Side chain replacements in a minibinder against a Lachnospiraceae phage related protein

The surface in question was a stretch of beta strands and adjoining loops, mixing hydrophobic and charged side chains, on a phage related protein from Lachnospiraceae. The binder was an 83-residue miniprotein. Every structure and every effect on binding described here came from computational prediction, and none was measured.

Target sequence: MDSLQNVLESAGLPAQRGVYTGKKKPAAYYTFLRIMKNAAVNADDKRQGSREMYRVTLFSKADFEEQLEKTLEILEAAGYYINSVDTEEFETETGYWYVPITIEILKE

Starting binder: DARIVAYETKYEEAALIVAEDGNVYFVFRPIGSDKAYMSQASPEDLKALLAQFRWPKKLAREVVAALEEFGIEYPEDLRRYVQ

The two are predicted to dock like this:
């Protein structure tokens, strides 16, 4: 199974866990953070697998809609469920659109 | 004893719980869900978590103040982030 970083990078943009630390930020990129793993109660139905939830953020200086659609397609193709795509915000101080996405995957 | 810093948006309710024993917990409930999720948060990941959930800097400073109140070590980049 491909890592989330590899899945996101297959969309054609760099991806980094946590915050982007490169000296120069690209015109568009992802960050991601796992926000839950196996946090579900130990119910009988769940003992055979694990559930992971991630926050993925698309940052883009340009219009983001085409890249967002590609992002969602690639994530779904890799087995992630899209829990939400939150309202985008434009950060006037940095010049980036900020598009937060919450996703989940069940692993066997 | 603990300090709770909560942040609610149109999309979720979230909180960071800073405990006197040195543990930090992140609680998150998506709007429309009857379930909340809780995980232990590492101080090394707090900057990323605060940024990913777009916490206002004022609330992020409260988290750092709670860490300092209980003597919990945290990375310098978090301190710079909340200034």
């Amino acid at each position: 199974m491909d890592s989330l970083q590899n899945v996101l990078e297959s969309a054609g943009l760099p991806a980094q866990r946590g915050v982007y630390t490169g000296k120069k930020k690209p015109a568009a990129y992802y960050t991601f953070l796992r926000i839950m793993k196996n946090a579900a109660v130990n119910a009988d139905d769940k003992r055979q697998g694990s559930r992971e939830m991630y926050r993925v953020t698309l940052f883009s200086k340009a219009d983001f809609e085409e890249q967002l659609e590609k992002t969602l397609e690639i994530l779904e193709a890799a087995g992630y469920y899209i829990n939400s795509v939150d309202t985008e915000e434009f950060e006037t101080e940095t010049g980036y659109w900020y598009v937060p996405i919450t996703i989940e995957i069940l692993k066997e | 004893d603990a300090r709770i810093v909560a942040y609610e948006t149109k999309y979720e309710e979230a909180a960071l719980i800073v405990a006197e024993d040195g543990n930090v917990y992140f609680v998150f409930r998506p709007i429309g869900s009857d379930k909340a999720y809780m995980s232990q948060a590492s101080p090394e990941d707090l900057k990323a978590l605060l940024a990913q959930f777009r916490w206002p800097k004022k609330l992020a400073r409260e988290v750092v103040a709670a860490l300092e109140e209980f003597g919990i070590e945290y990375p310098e980049d978090l301190r710079r982030y909340v200034q």

Each trial made a replacement in the incumbent, meaning the best design up to that point, and was compared with it. The first incumbent was the starting binder, which could not be placed reliably on the target.

Trial 1 made D45E in the binder's first helix, where Asp45 had no assignable contacts. Owing to D45E, the predicted complex weakened, and the replacement was dropped. The placement stayed uncertain, leaving no structural explanation.

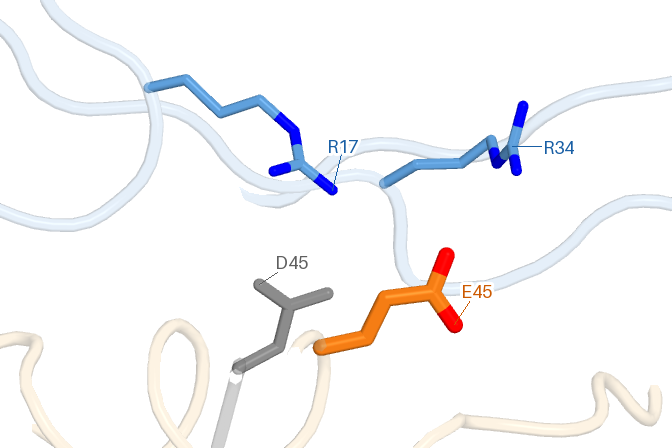
D45E with target Arg17 and Arg34, showing the old side chain in gray, the new one in orange and target residues in blue. Each close-up shows one of several predicted models, with close polar atoms joined by dashes; the text counts only contacts that most of the models share.

Trial 2 made F53N in the same helix, where the partners of Phe53 were likewise unknown. With F53N engineered in, the target was predicted to find the binder a looser partner. A large hydrophobic ring had become a small polar amide, but without a dependable placement the loss could not be traced to a contact.

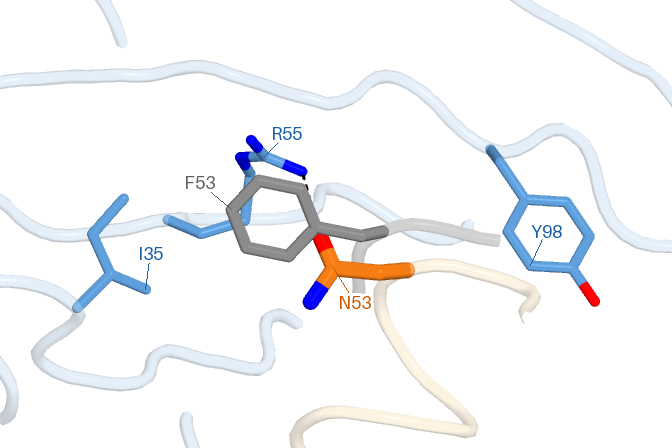
F53N with target Ile35, Arg55 and Tyr98.

Trial 3 made R54L at the binder's next residue, in a loop and also without known partners. The sequence containing R54L was predicted to bind more loosely. Its position on the target remained unresolved, and the starting binder stayed the incumbent.

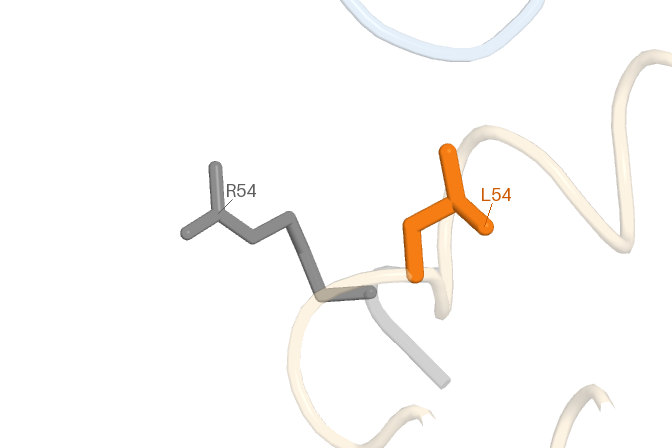
R54L with the old binder laid onto the new pose, and no target residue near enough to draw.

Trial 4 made P30K in the binder's third strand, where Pro30 had no established contacts. Owing to P30K, the predicted complex strengthened, and this became the incumbent. The binder now had a definite placement, with Lys30 hydrogen bonding to target Ser84 and forming a salt bridge with target Asp86, though it also lay near the like charge of target Arg55. Those polar contacts may have helped, as may the removal of proline, which lacks a backbone NH and often fits strands poorly.

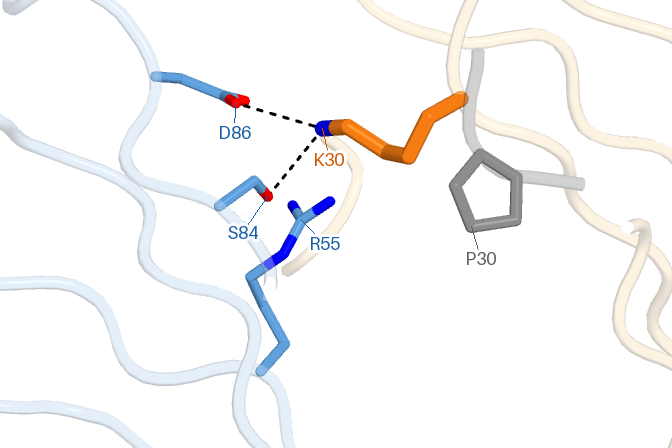
P30K with target Arg55, Ser84 and Asp86.

Trial 5 made A36V in a binder loop, where Ala36 had no consistent contact with the target. With A36V built in, the target was expected to find the binder an essentially unchanged partner, so the incumbent stayed. Valine made no lasting contact either, and its extra carbons presumably had nothing to bury against.

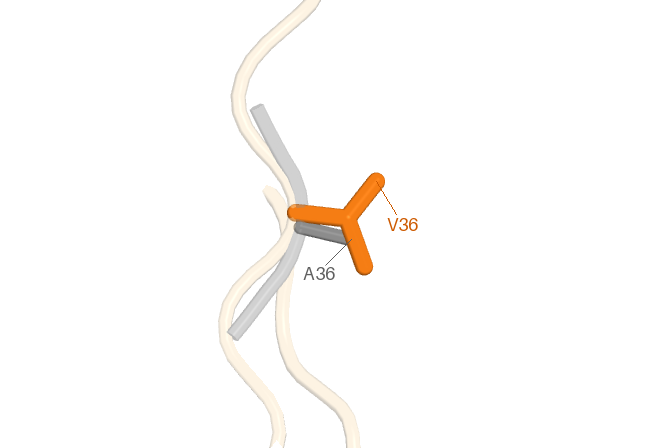
A36V, with no target residue near enough to draw.

Trial 6 made A48E in the binder's first helix, where Ala48 rested against target Gly18 and Leu33. The sequence containing A48E bound more loosely in the prediction and was set aside. Glutamate touched the same residues, so the likely cost was holding a larger, charged group against a nonpolar spot with no compensating partner.

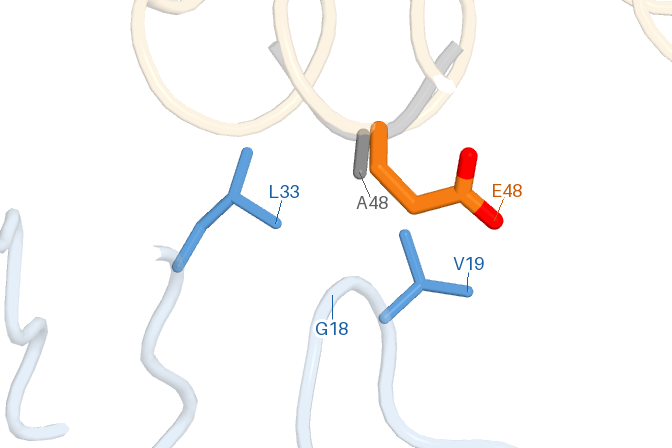
A48E with target Gly18, Val19 and Leu33.

Trial 7 made F53M, at a binder residue now seen to lie against target Ile35 and Arg55. After F53M, the predicted complex stayed about as stable as before, and the incumbent was retained. Methionine kept both contacts, while binder Leu49 gained contact with target Ile35 and binder Ala48 lost target Gly18. A flexible hydrophobic chain could apparently stand in for the ring.

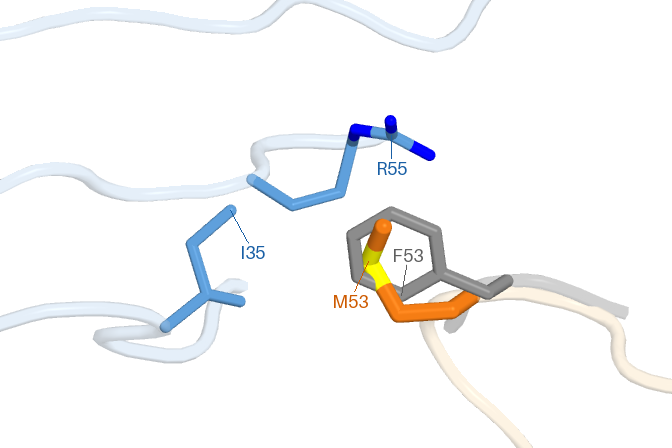
F53M with target Ile35 and Arg55.

Trial 8 returned to D45E, with binder Asp45 now forming a salt bridge to target Arg17. Given D45E, the target was predicted to find the binder a looser partner, and aspartate stayed. Glutamate had no stable target contact. The charge was the same, so the extra methylene probably put the carboxylate out of position for the arginine.

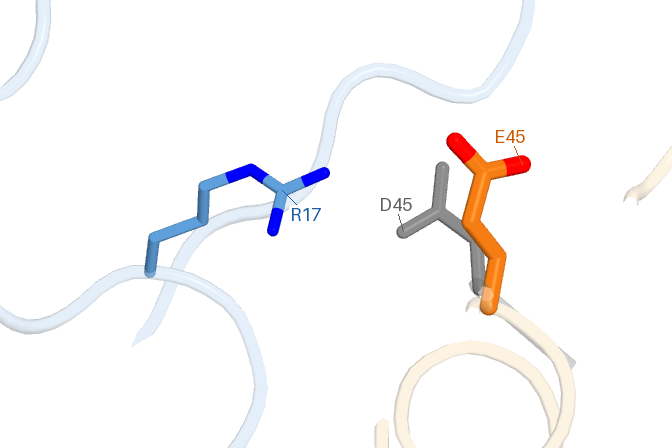
D45E with target Arg17.

Trial 9 made S39G in the binder's fourth strand, where Ser39 sat against target Met36. The sequence containing S39G was predicted to bind far more tightly and became the incumbent, with P30K carried along. Glycine only grazed the target from Met36 through Ala39, but contacts shifted elsewhere. Binder Phe26 settled against target Ile35 and Met36, and binder Tyr11 traded contact with target Asp86 for a hydrogen bond to target Glu89. Binder Gln52 lost its hydrogen bond to target Thr31 and its contact with target Arg55. Removing the side chain plausibly let the two proteins seat more closely.

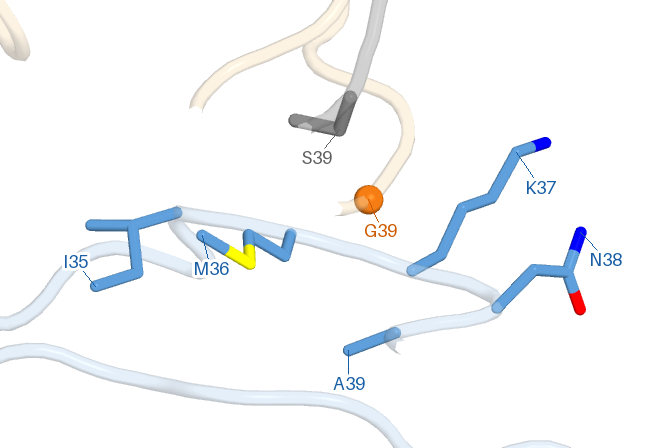
S39G with target Ile35, Met36, Lys37, Asn38 and Ala39.

Trial 10 made Y37I in the same strand. Binder Tyr37 lay against target Met36, Val41 and Met53 and hydrogen bonded to target Asn83. Owing to Y37I, the predicted complex weakened greatly, and the replacement was discarded. The binder no longer had a reliable placement. Isoleucine suits strands, but it probably could not span this hydrophobic patch, and it had no hydroxyl to offer the asparagine.

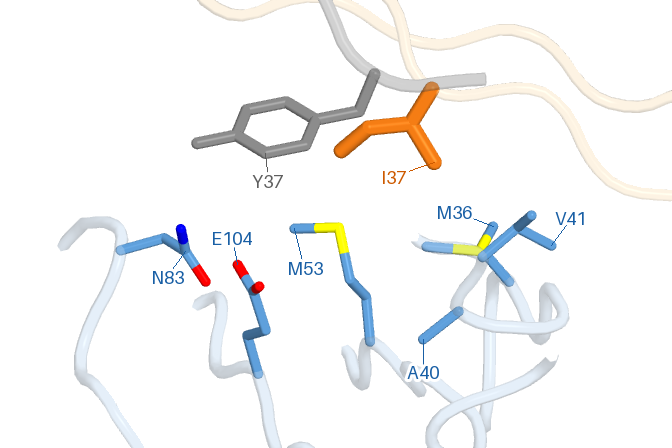
Y37I with target Met36, Ala40, Val41, Met53, Asn83 and Glu104.

Trial 11 made F28W in the binder's third strand, where Phe28 touched target Ile35, Met36, Met53 and Thr102. With F28W engineered in, the target was predicted to find the binder a tighter partner, and F28W joined P30K and S39G in the incumbent. Tryptophan kept Met53 and Thr102, and exchanged Ile35 and Met36 for target Asn83 and Ser84. Binder Tyr37 added a hydrogen bond to target Glu104, and binder Tyr11 regained target Asp86. Binder Lys30 lost both its salt bridge to Asp86 and its unfavorable proximity to target Arg55. The larger ring seemed to fill this area better, and the salt bridge proved dispensable in this arrangement.

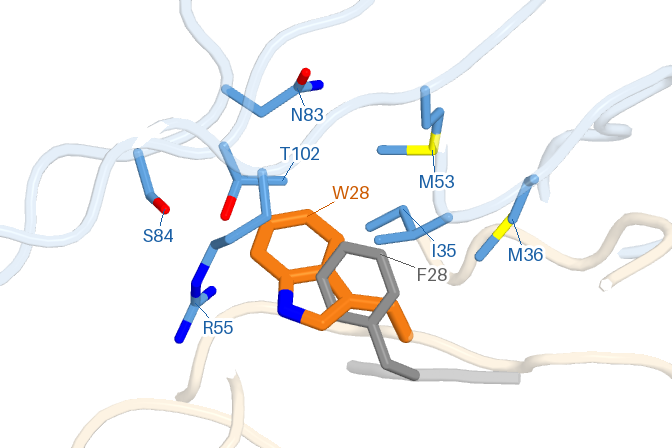
F28W with target Ile35, Met36, Met53, Arg55, Asn83, Ser84 and Thr102.

Trial 12 made F53Y, with binder Phe53 still against target Ile35 and Arg55. The sequence containing F53Y was computed to bind more loosely and was not kept. Tyrosine held the same contacts, and a backbone hydrogen bond appeared between binder Gln52 and target Arg55, so the contacts did not explain the decline. Since methionine was tolerated here while asparagine and tyrosine were not, the position may disfavor polar groups.

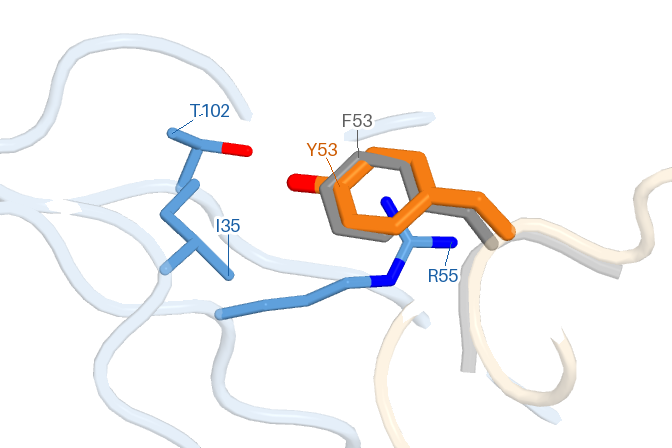
F53Y with target Ile35, Arg55 and Thr102.

Trial 13 revisited R54L. Binder Arg54 now formed a salt bridge with target Glu91, and both leaned on and hydrogen bonded to target Tyr98. Owing to R54L, the modelled complex weakened sharply, leaving the incumbent in place. The binder's position became uncertain again. Leucine could supply neither the charge nor the hydrogen bond, which suggested that the arginine anchored this end of the interface.

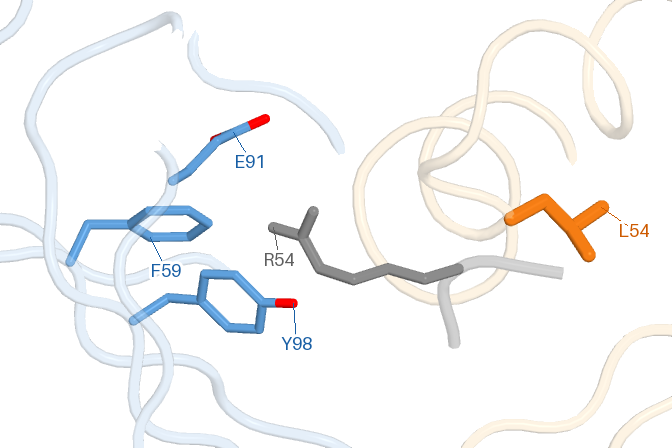
R54L with target Phe59, Glu91 and Tyr98.

Trial 14 repeated A36V, with the backbone of binder Ala36 now hydrogen bonded to the backbone and side chain of target Asn42. With A36V introduced, the target was again expected to find the binder much the same partner, and alanine stayed. Valine preserved those bonds, probably because they did not depend on the binder's side chain.

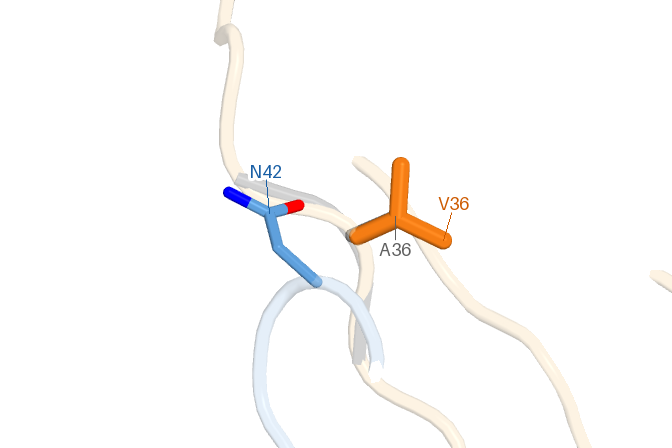
A36V with target Asn42.

Trial 15 made Q40E in the binder's fourth strand. Gln40 touched target Lys37, paired with it backbone to backbone, and hydrogen bonded to target Asn38. The sequence containing Q40E bound with about the same predicted tightness and was not adopted. Glutamate kept these interactions and also rested against Asn38. No salt bridge to Lys37 appeared, which may explain why the added charge brought no clear benefit.

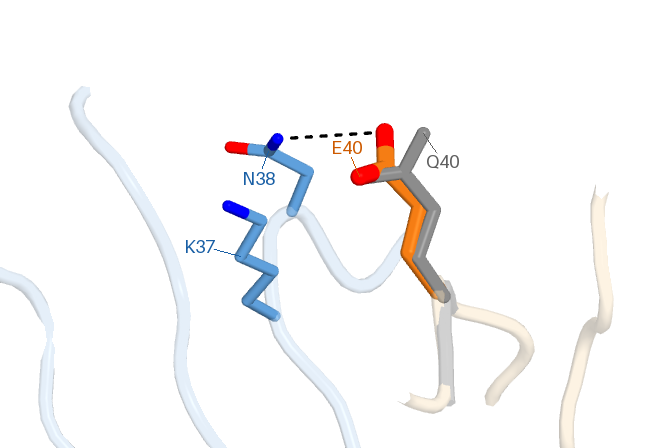
Q40E with target Lys37 and Asn38.

Trial 16 made Y37M. By now binder Tyr37 touched target Met36, Val41, Arg51 and Met53 and hydrogen bonded to target Asn83 and Glu104. Owing to Y37M, the predicted complex weakened greatly, and tyrosine stayed. As with isoleucine, no trustworthy placement remained. Hydrophobicity alone appeared insufficient, although these variants could not separate the value of the ring from that of its hydroxyl.

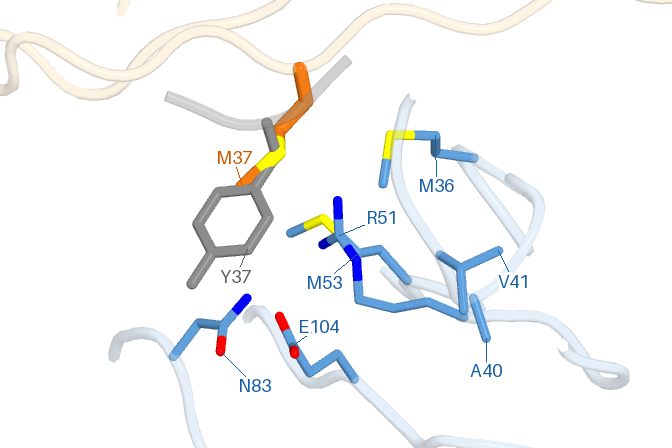
Y37M with target Met36, Ala40, Val41, Arg51, Met53, Asn83 and Glu104.

The best design overall was F28W+P30K+S39G, which had a confidently modelled interface and was predicted to bind far better than the starting binder.

Final binder: DARIVAYETKYEEAALIVAEDGNVYFVWRKIGSDKAYMGQASPEDLKALLAQFRWPKKLAREVVAALEEFGIEYPEDLRRYVQ

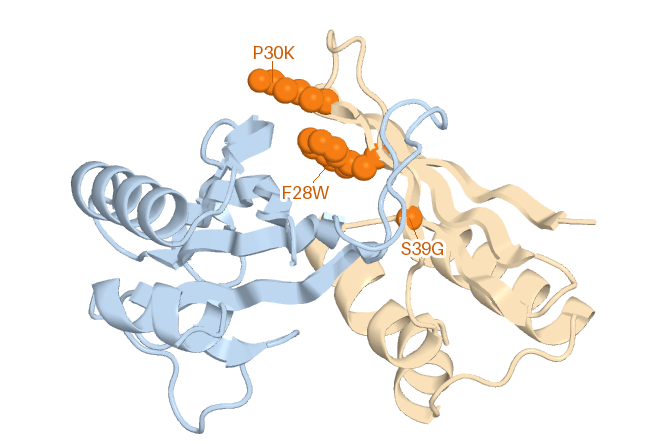
The final complex, with the target in pale blue, the binder in pale orange and side chains differing from the start as orange spheres.

The predictions favored a binder that covered the target's hydrophobic patch around Ile35, Met36, Val41 and Met53 with aromatic side chains. On the binder, that meant Phe26, tryptophan at 28, and especially Tyr37, which also reached target Asn83 and Glu104. They favored glycine over serine at binder position 39, lysine over proline at 30, and a nonpolar phenylalanine or methionine at 53. The charged anchors were binder Arg54, facing target Glu91 and Tyr98, and the short Asp45, facing target Arg17. Binder positions 36 and 40 made backbone hydrogen bonds and tolerated the conservative changes tried, without gain. The changes to avoid, by these predictions, were aliphatic substitutes for binder Tyr37 or Arg54, a longer acid at 45, glutamate in place of the small Ala48, and polar groups at 53.